Client: The target is a dinitrogenase iron-molybdenum cofactor biosynthesis domain-containing protein from Magnetospirillum.

Target sequence: MLDPAPHLKAAFATDSRNWVDADLAWSRHLMVYDVTLGGSDLLHARDYRTGDAADQLAAKLRVLGGCGVLFSTGLSDQTALTLSQAGIFPVVLEQRRPISAVLSRLQTLMRRDPPLWMCRVLRYGAPLHDPL

Starting nanobody, numbered sequentially: QVQLVESGGGLVQPGGSLRLSCAASGFTFSKAWMYWVRQAPGKGPEWLSHMSGSGSVIKYTDSVKGRFTISRDNAKNTLYLQMNSLKPDDTAVYYCVAFLVSELGDHYWGQGTQVTVSS

Computed backbone of the complex, before any changes:
Amino acid sequence: MLDPAPHLKAAFATDSRNWVDADLAWSRHLMVYDVTLGGSDLLHARDYRTGDAADQLAAKLRVLGGCGVLFSTGLSDQTALTLSQAGIFPVVLEQRRPISAVLSRLQTLMRRDPPLWMCRVLRYGAPLHDPL
Amino acid sequence: QVQLVESGGGLVQPGGSLRLSCAASGFTFSKAWMYWVRQAPGKGPEWLSHMSGSGSVIKYTDSVKGRFTISRDNAKNTLYLQMNSLKPDDTAVYYCVAFLVSELGDHYWGQGTQVTVSS
């Protein structure tokens, strides 16, 4: 019997909507995709105006519920801990990257060689006993 | 080239302690998520612990929580695992693993160090 196909909910902090190019707290957009072996689909897009970053961060954390990973270019240590405690792997990129390129890379990793964090969040064919 | 070299394994009696080290080179250590994974003979790898590059996020599997402590020294490019209250079930090869987040980099595994806990 085949295992269920893996799904990964991936979130992106973005100002441009096309690139991972924002710190989570200050991002103007938060976009969440469902990533599968067959492709990716946008699930949610939320827009945020200039304002109190603390209130927006709390709202963003609620939107991130159920996501396996968040991509941003900036994230405080306290927020990284909060995300990790909620089961969300916090990735901080050193350079901005196209969201499409990150989605494509995630699919490639899911097919061949999922990293340890990805094994923890995926249901598909856990690679080993205790994959994290 | 990425290199991870574990050391500090050996034979120890139940209840004893060991400190494992992992010397890293060939990448920006302070930005890598670091992992300890062990593999007992005839079994699959078991994740034990990991920590973020800054050390702000640390997690443990339940079977080692309270007994093992992960730490890192980013100035020395070294990851550590302090293992206390060792049990025969802790007998395994222990691996240091790095995940490099830049460009969604690959996992890199060390060669492993043997830990044997026996009376």

Consultant: Every structure and effect on binding here comes from computation, not experiment.

Client: The binder's K31, in CDR1, forms a salt bridge with target E94. Is the K31E variant a stronger binder?

Consultant: No, it's predicted to be weaker, and it has no reliable pose. The swap probably turns an attraction into repulsion between two acids.

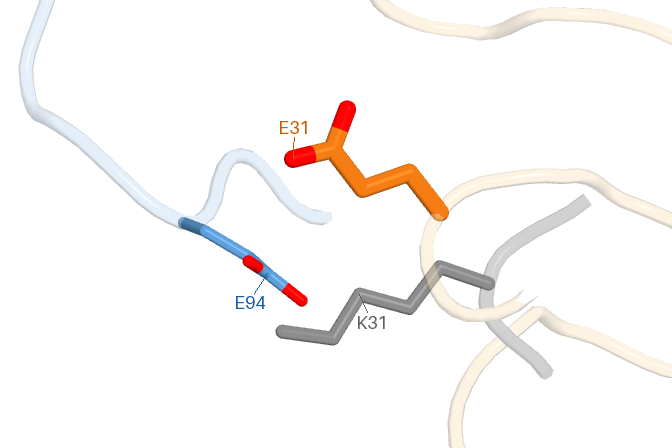
K31E beside target E94, with the old side chain gray, the new one orange and target residues blue. Throughout, dashed lines are the polar contacts of just the one model drawn; only those that persist from model to model count as bonds in the text.

Client: Y35, also in CDR1, rests against target L116. Is binding gained or reduced with Y35M?

Consultant: Sharply reduced in the prediction, with no dependable pose. A flexible methionine may be a poor substitute for the broad, rigid ring.

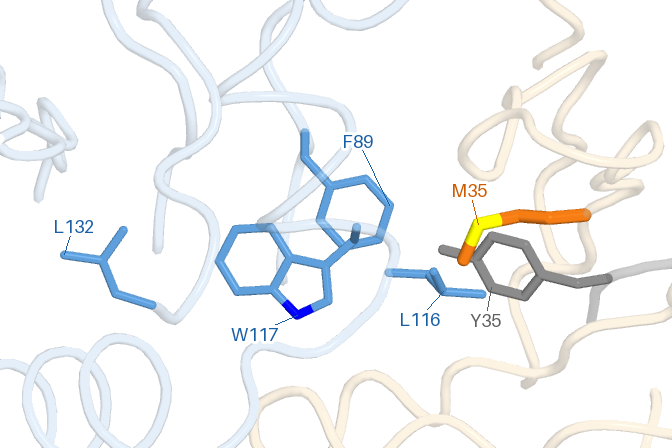
Y35M with target F89, L116 and W117.

Client: In CDR3, F99 contacts target F89, P115 and W117. How does F99V compare with the parent in affinity?

Consultant: It's expected to fall far short, and its placement is uncertain. Valine is probably too small to span that patch of rings.

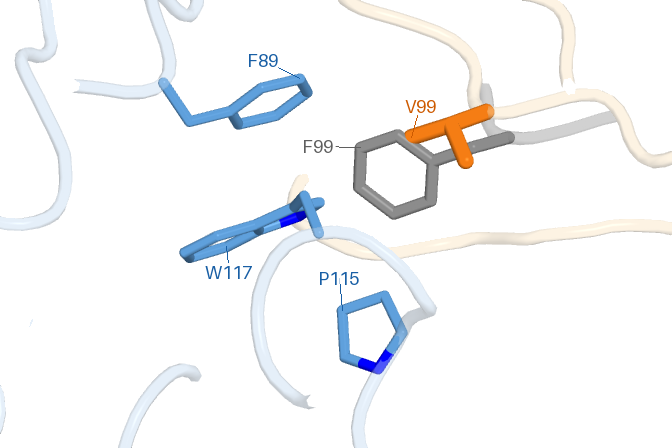
F99V with target F89, P115 and W117.

Client: S56, in CDR2, touches target D77 and hydrogen-bonds to it. Does S56A make a stronger binder?

Consultant: Yes, stronger in the model, so it becomes the parent. Alanine still touches D77, and binder V101 picks up target L93. The hydroxyl seems dispensable, perhaps because binder S54 already bonds to D77.

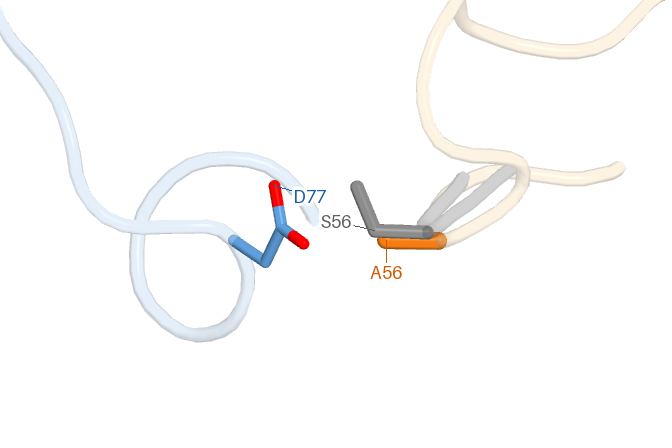
S56A beside target D77.

Client: S102, in CDR3, uses its backbone to hydrogen-bond to target R97. Is binding gained or reduced with S102Q?

Consultant: Gained, by prediction, and the swap carries forward. Glutamine keeps that bond, adds bonds to the backbone of target V92 and E94, and lies against L93 and E94. Binder H50 meets target R120, while V101 loosens from L93. The likely advantage is an amide long enough to reach exposed backbone.

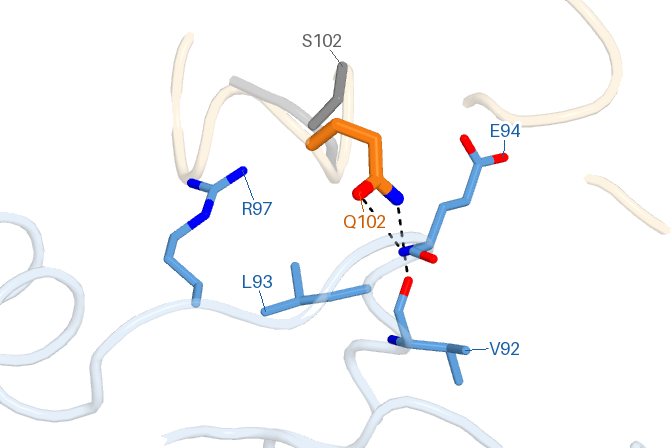
S102Q with target V92, L93, E94 and R97.

Client: V57, in CDR2, sits against A80, L81 and S84 on a target helix. How does V57L compare?

Consultant: Its predicted affinity falls well below the parent's. Leucine keeps A80 and L81 but misses S84. Binder S54 and A56 lose target D77, and H50 loses R120. The longer side chain may push CDR2 out of position.

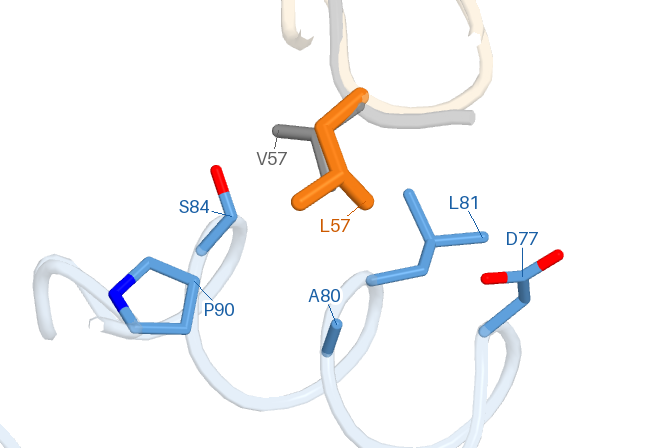
V57L with target D77, A80, L81 and S84.

Client: W33, in CDR1, lies against target F89 and P90. Is W33R a stronger binder?

Consultant: No, it's predicted to be much weaker, without a trustworthy pose. Arginine presumably brings charge to a greasy surface better served by a flat aromatic ring.

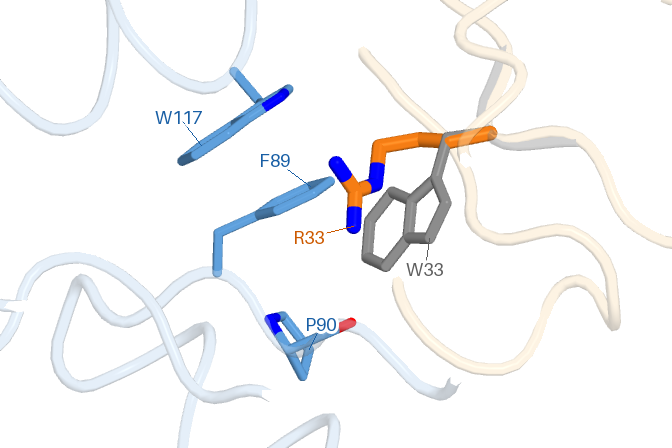
W33R, laid onto the parent's pose, with target F89, P90 and W117.

Client: S54, in CDR2, hydrogen-bonds to target D77. Does S54W gain binding or reduce it?

Consultant: The model shows a large reduction and settles on no convincing pose. Tryptophan removes the hydroxyl and probably crowds the site.

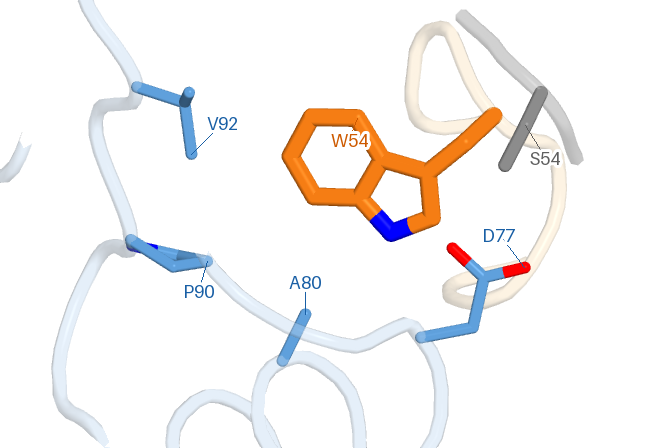
S54W with target D77, A80, P90 and V92.

Client: V101, in CDR3, only grazes target V91, V92 and L93. How does V101L measure up to the parent?

Consultant: It falls far short in computed affinity. Leucine brushes just V91 and V92, and the pose shifts. Three binder contacts go: K31's salt bridge to E94, H50's contact with R120 and Q102's bond to V92. There may be little room for a longer side chain.

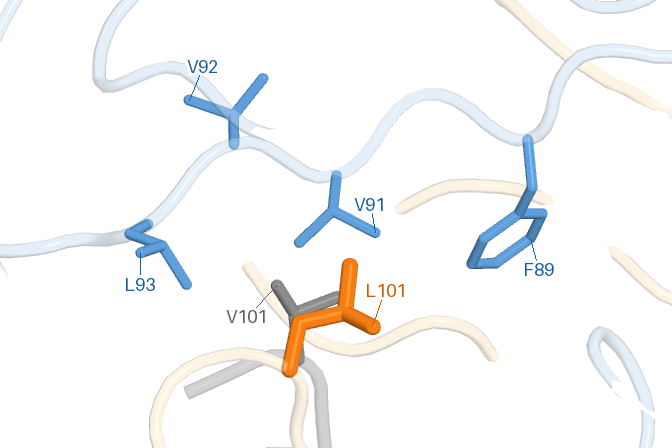
V101L with target F89, V91, V92 and L93.

Client: L104, in CDR3, contacts target F71, R97 and R105, and its backbone bonds to R105. Is L104R stronger?

Consultant: No, the prediction is far weaker, and the pose is in doubt. A positive charge beside two target arginines is probably repelled, and leucine's fit against F71 is likely sacrificed.

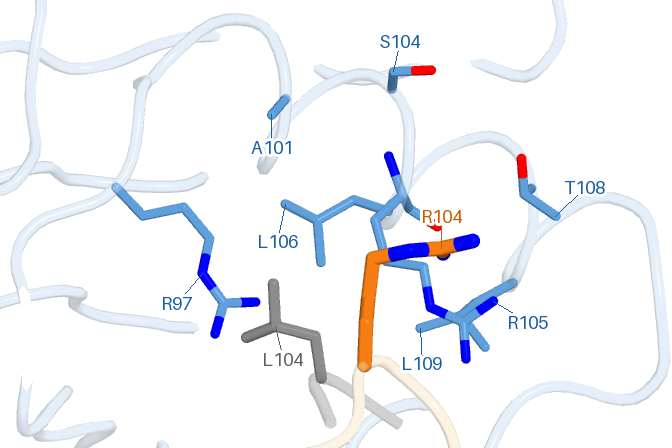
L104R, laid onto the parent's pose, with target R97, R105 and L109.

Client: Back at V101, with its light touch on target V91, V92 and L93, is binding gained or reduced with V101P?

Consultant: A gain is predicted, making this candidate the parent. Proline grazes the same residues. Binder Q102 trades its V92 bond and its packing on L93 and E94 for a backbone bond and contact with target Q95, while binder E46 reaches target H129. Proline may steady the loop without leucine's bulk.

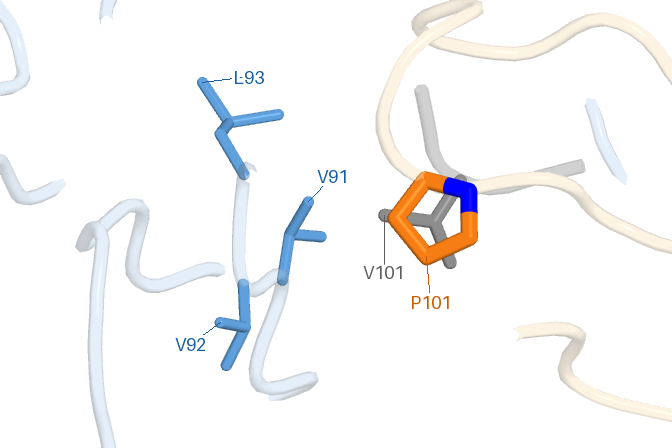
V101P with target V91, V92 and L93.

Client: V57 still touches target A80, L81 and S84. How does V57A compare in affinity?

Consultant: It's modelled far below the parent. Alanine reaches only A80, and binder K59 loses its bond to target S84's backbone. Binder F99 regains P115, and Q102 swings from Q95 back to V92 and E94, but that apparently cannot make up for an underfilled site.

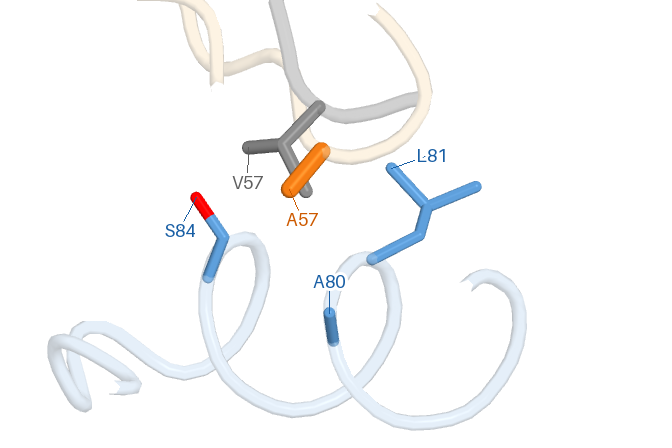
V57A with target A80, L81 and S84.

Client: H107, in CDR3, touches target P115 and L116 and bonds to L116's backbone. Does H107D bind more strongly?

Consultant: Yes, according to the prediction, and it joins the parent. Aspartate keeps P115 and the bond, giving up the packing against L116. Binder F99 regains P115, Q102 leaves Q95 for V92 and L93, and E46 loses H129. A shorter hydrogen-bond acceptor may let CDR3 settle better, though the contacts don't clearly explain the gain.

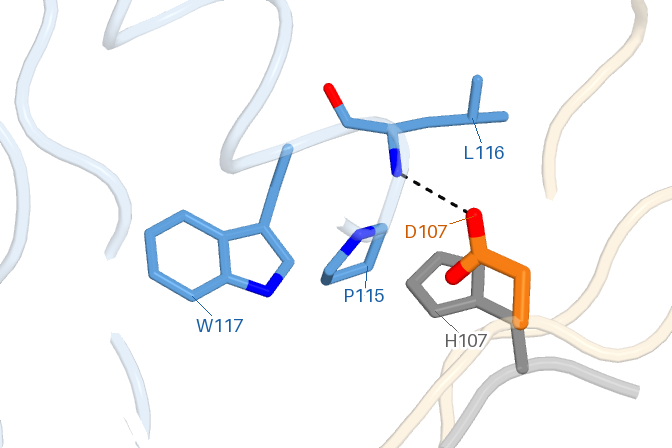
H107D with target P115, L116 and W117.

Client: Is binding gained or reduced with V57N, where valine meets target A80, L81 and S84?

Consultant: Reduced, the model says. Asparagine touches L81 and bonds to S84 and A80's backbone, but binder K59 loses its S84 bond. The new polar contacts probably don't repay the loss of snug nonpolar packing.

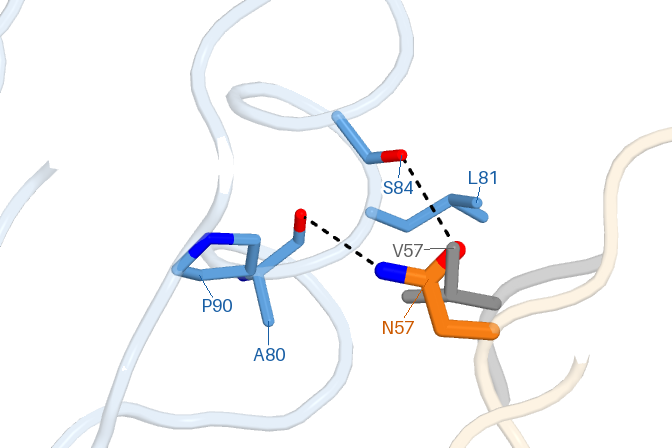
V57N with target A80, L81 and S84.

Client: Given S54's hydrogen bond to target D77, how does S54T compare with the parent?

Consultant: It matches closely in predicted affinity, so serine stays. Threonine preserves the bond and adds some contact with D77. Alongside the tryptophan result, this suggests a small hydroxyl-bearing residue is what counts.

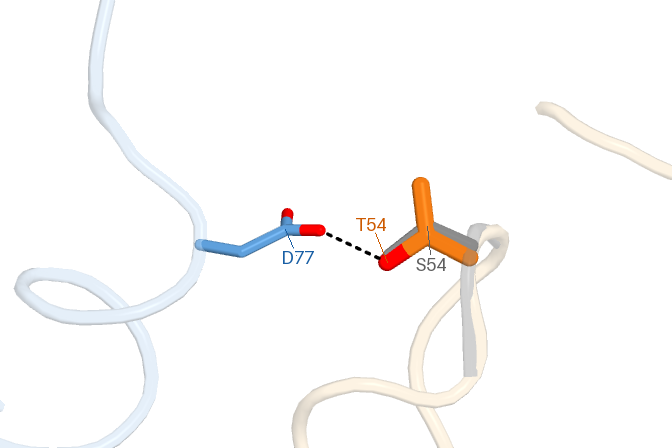
S54T beside target D77.

Client: Y35 remains against target L116. Is Y35L a stronger binder?

Consultant: No, it's expected to be much weaker. Leucine still touches L116, and binder W109 joins it, but V57 and K59 lose target S84, and F99 loses P115. Since methionine also fares badly, tyrosine may position the wider interface in a way neither aliphatic residue can.

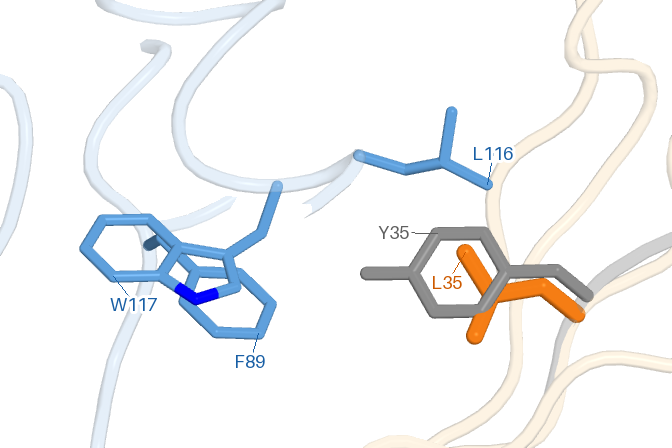
Y35L with target F89, L116 and W117.

Client: In the current parent, V57 contacts target A80, L81 and S84. Is binding gained or reduced with V57L here?

Consultant: Reduced again in the prediction, though less steeply. Leucine misses S84, and binder S54 and A56 lose D77 as before. Valine's size and branching seem to suit this helix better than anything else tried.

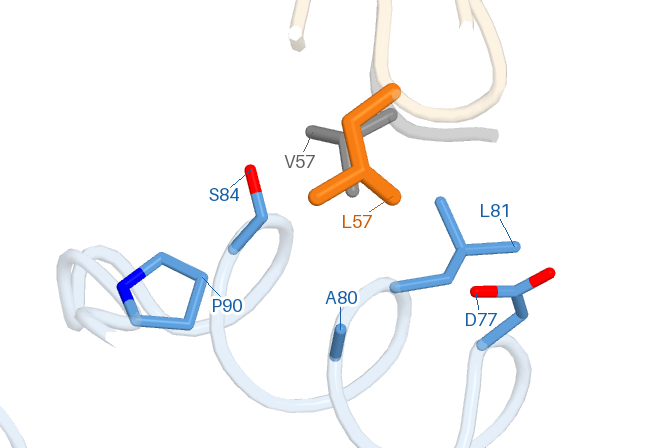
V57L with target D77, A80, L81 and S84.

Client: Which design comes out best, and what does this target want?

Consultant: The best combines S56A, V101P, S102Q and H107D. It's predicted to bind far better than the start, with a confidently modelled interface.

Its sequence: QVQLVESGGGLVQPGGSLRLSCAASGFTFSKAWMYWVRQAPGKGPEWLSHMSGSGAVIKYTDSVKGRFTISRDNAKNTLYLQMNSLKPDDTAVYYCVAFLPQELGDDYWGQGTQVTVSS

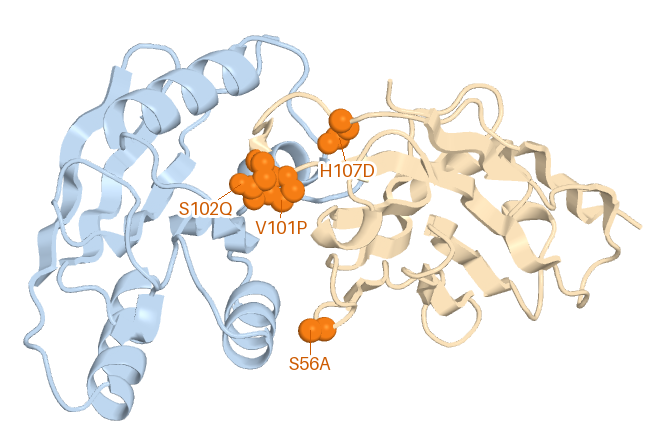
The whole final complex, with the target pale blue, the binder pale orange and side chains that differ from the start as orange spheres.

The predictions favor aromatic binder residues W33, Y35 and F99 over the target's nonpolar F89, P90, P115, L116 and W117, with L104 against target F71. Along the target helix from D77 to S84, they favor serine or threonine at binder position 54, alanine at 56 and valine at 57. Target E94 is best met by the positive K31. In CDR3, they favor a compact proline at 101, glutamine at 102 reaching the backbone of target V92 and E94, and aspartate at 107 bonding to the backbone of target L116.

They weigh against shrinking the binder's aromatics, putting arginine at 33 or 104, placing an acid at 31, adding much bulk at 54, lengthening 101, or making 57 larger, smaller or polar.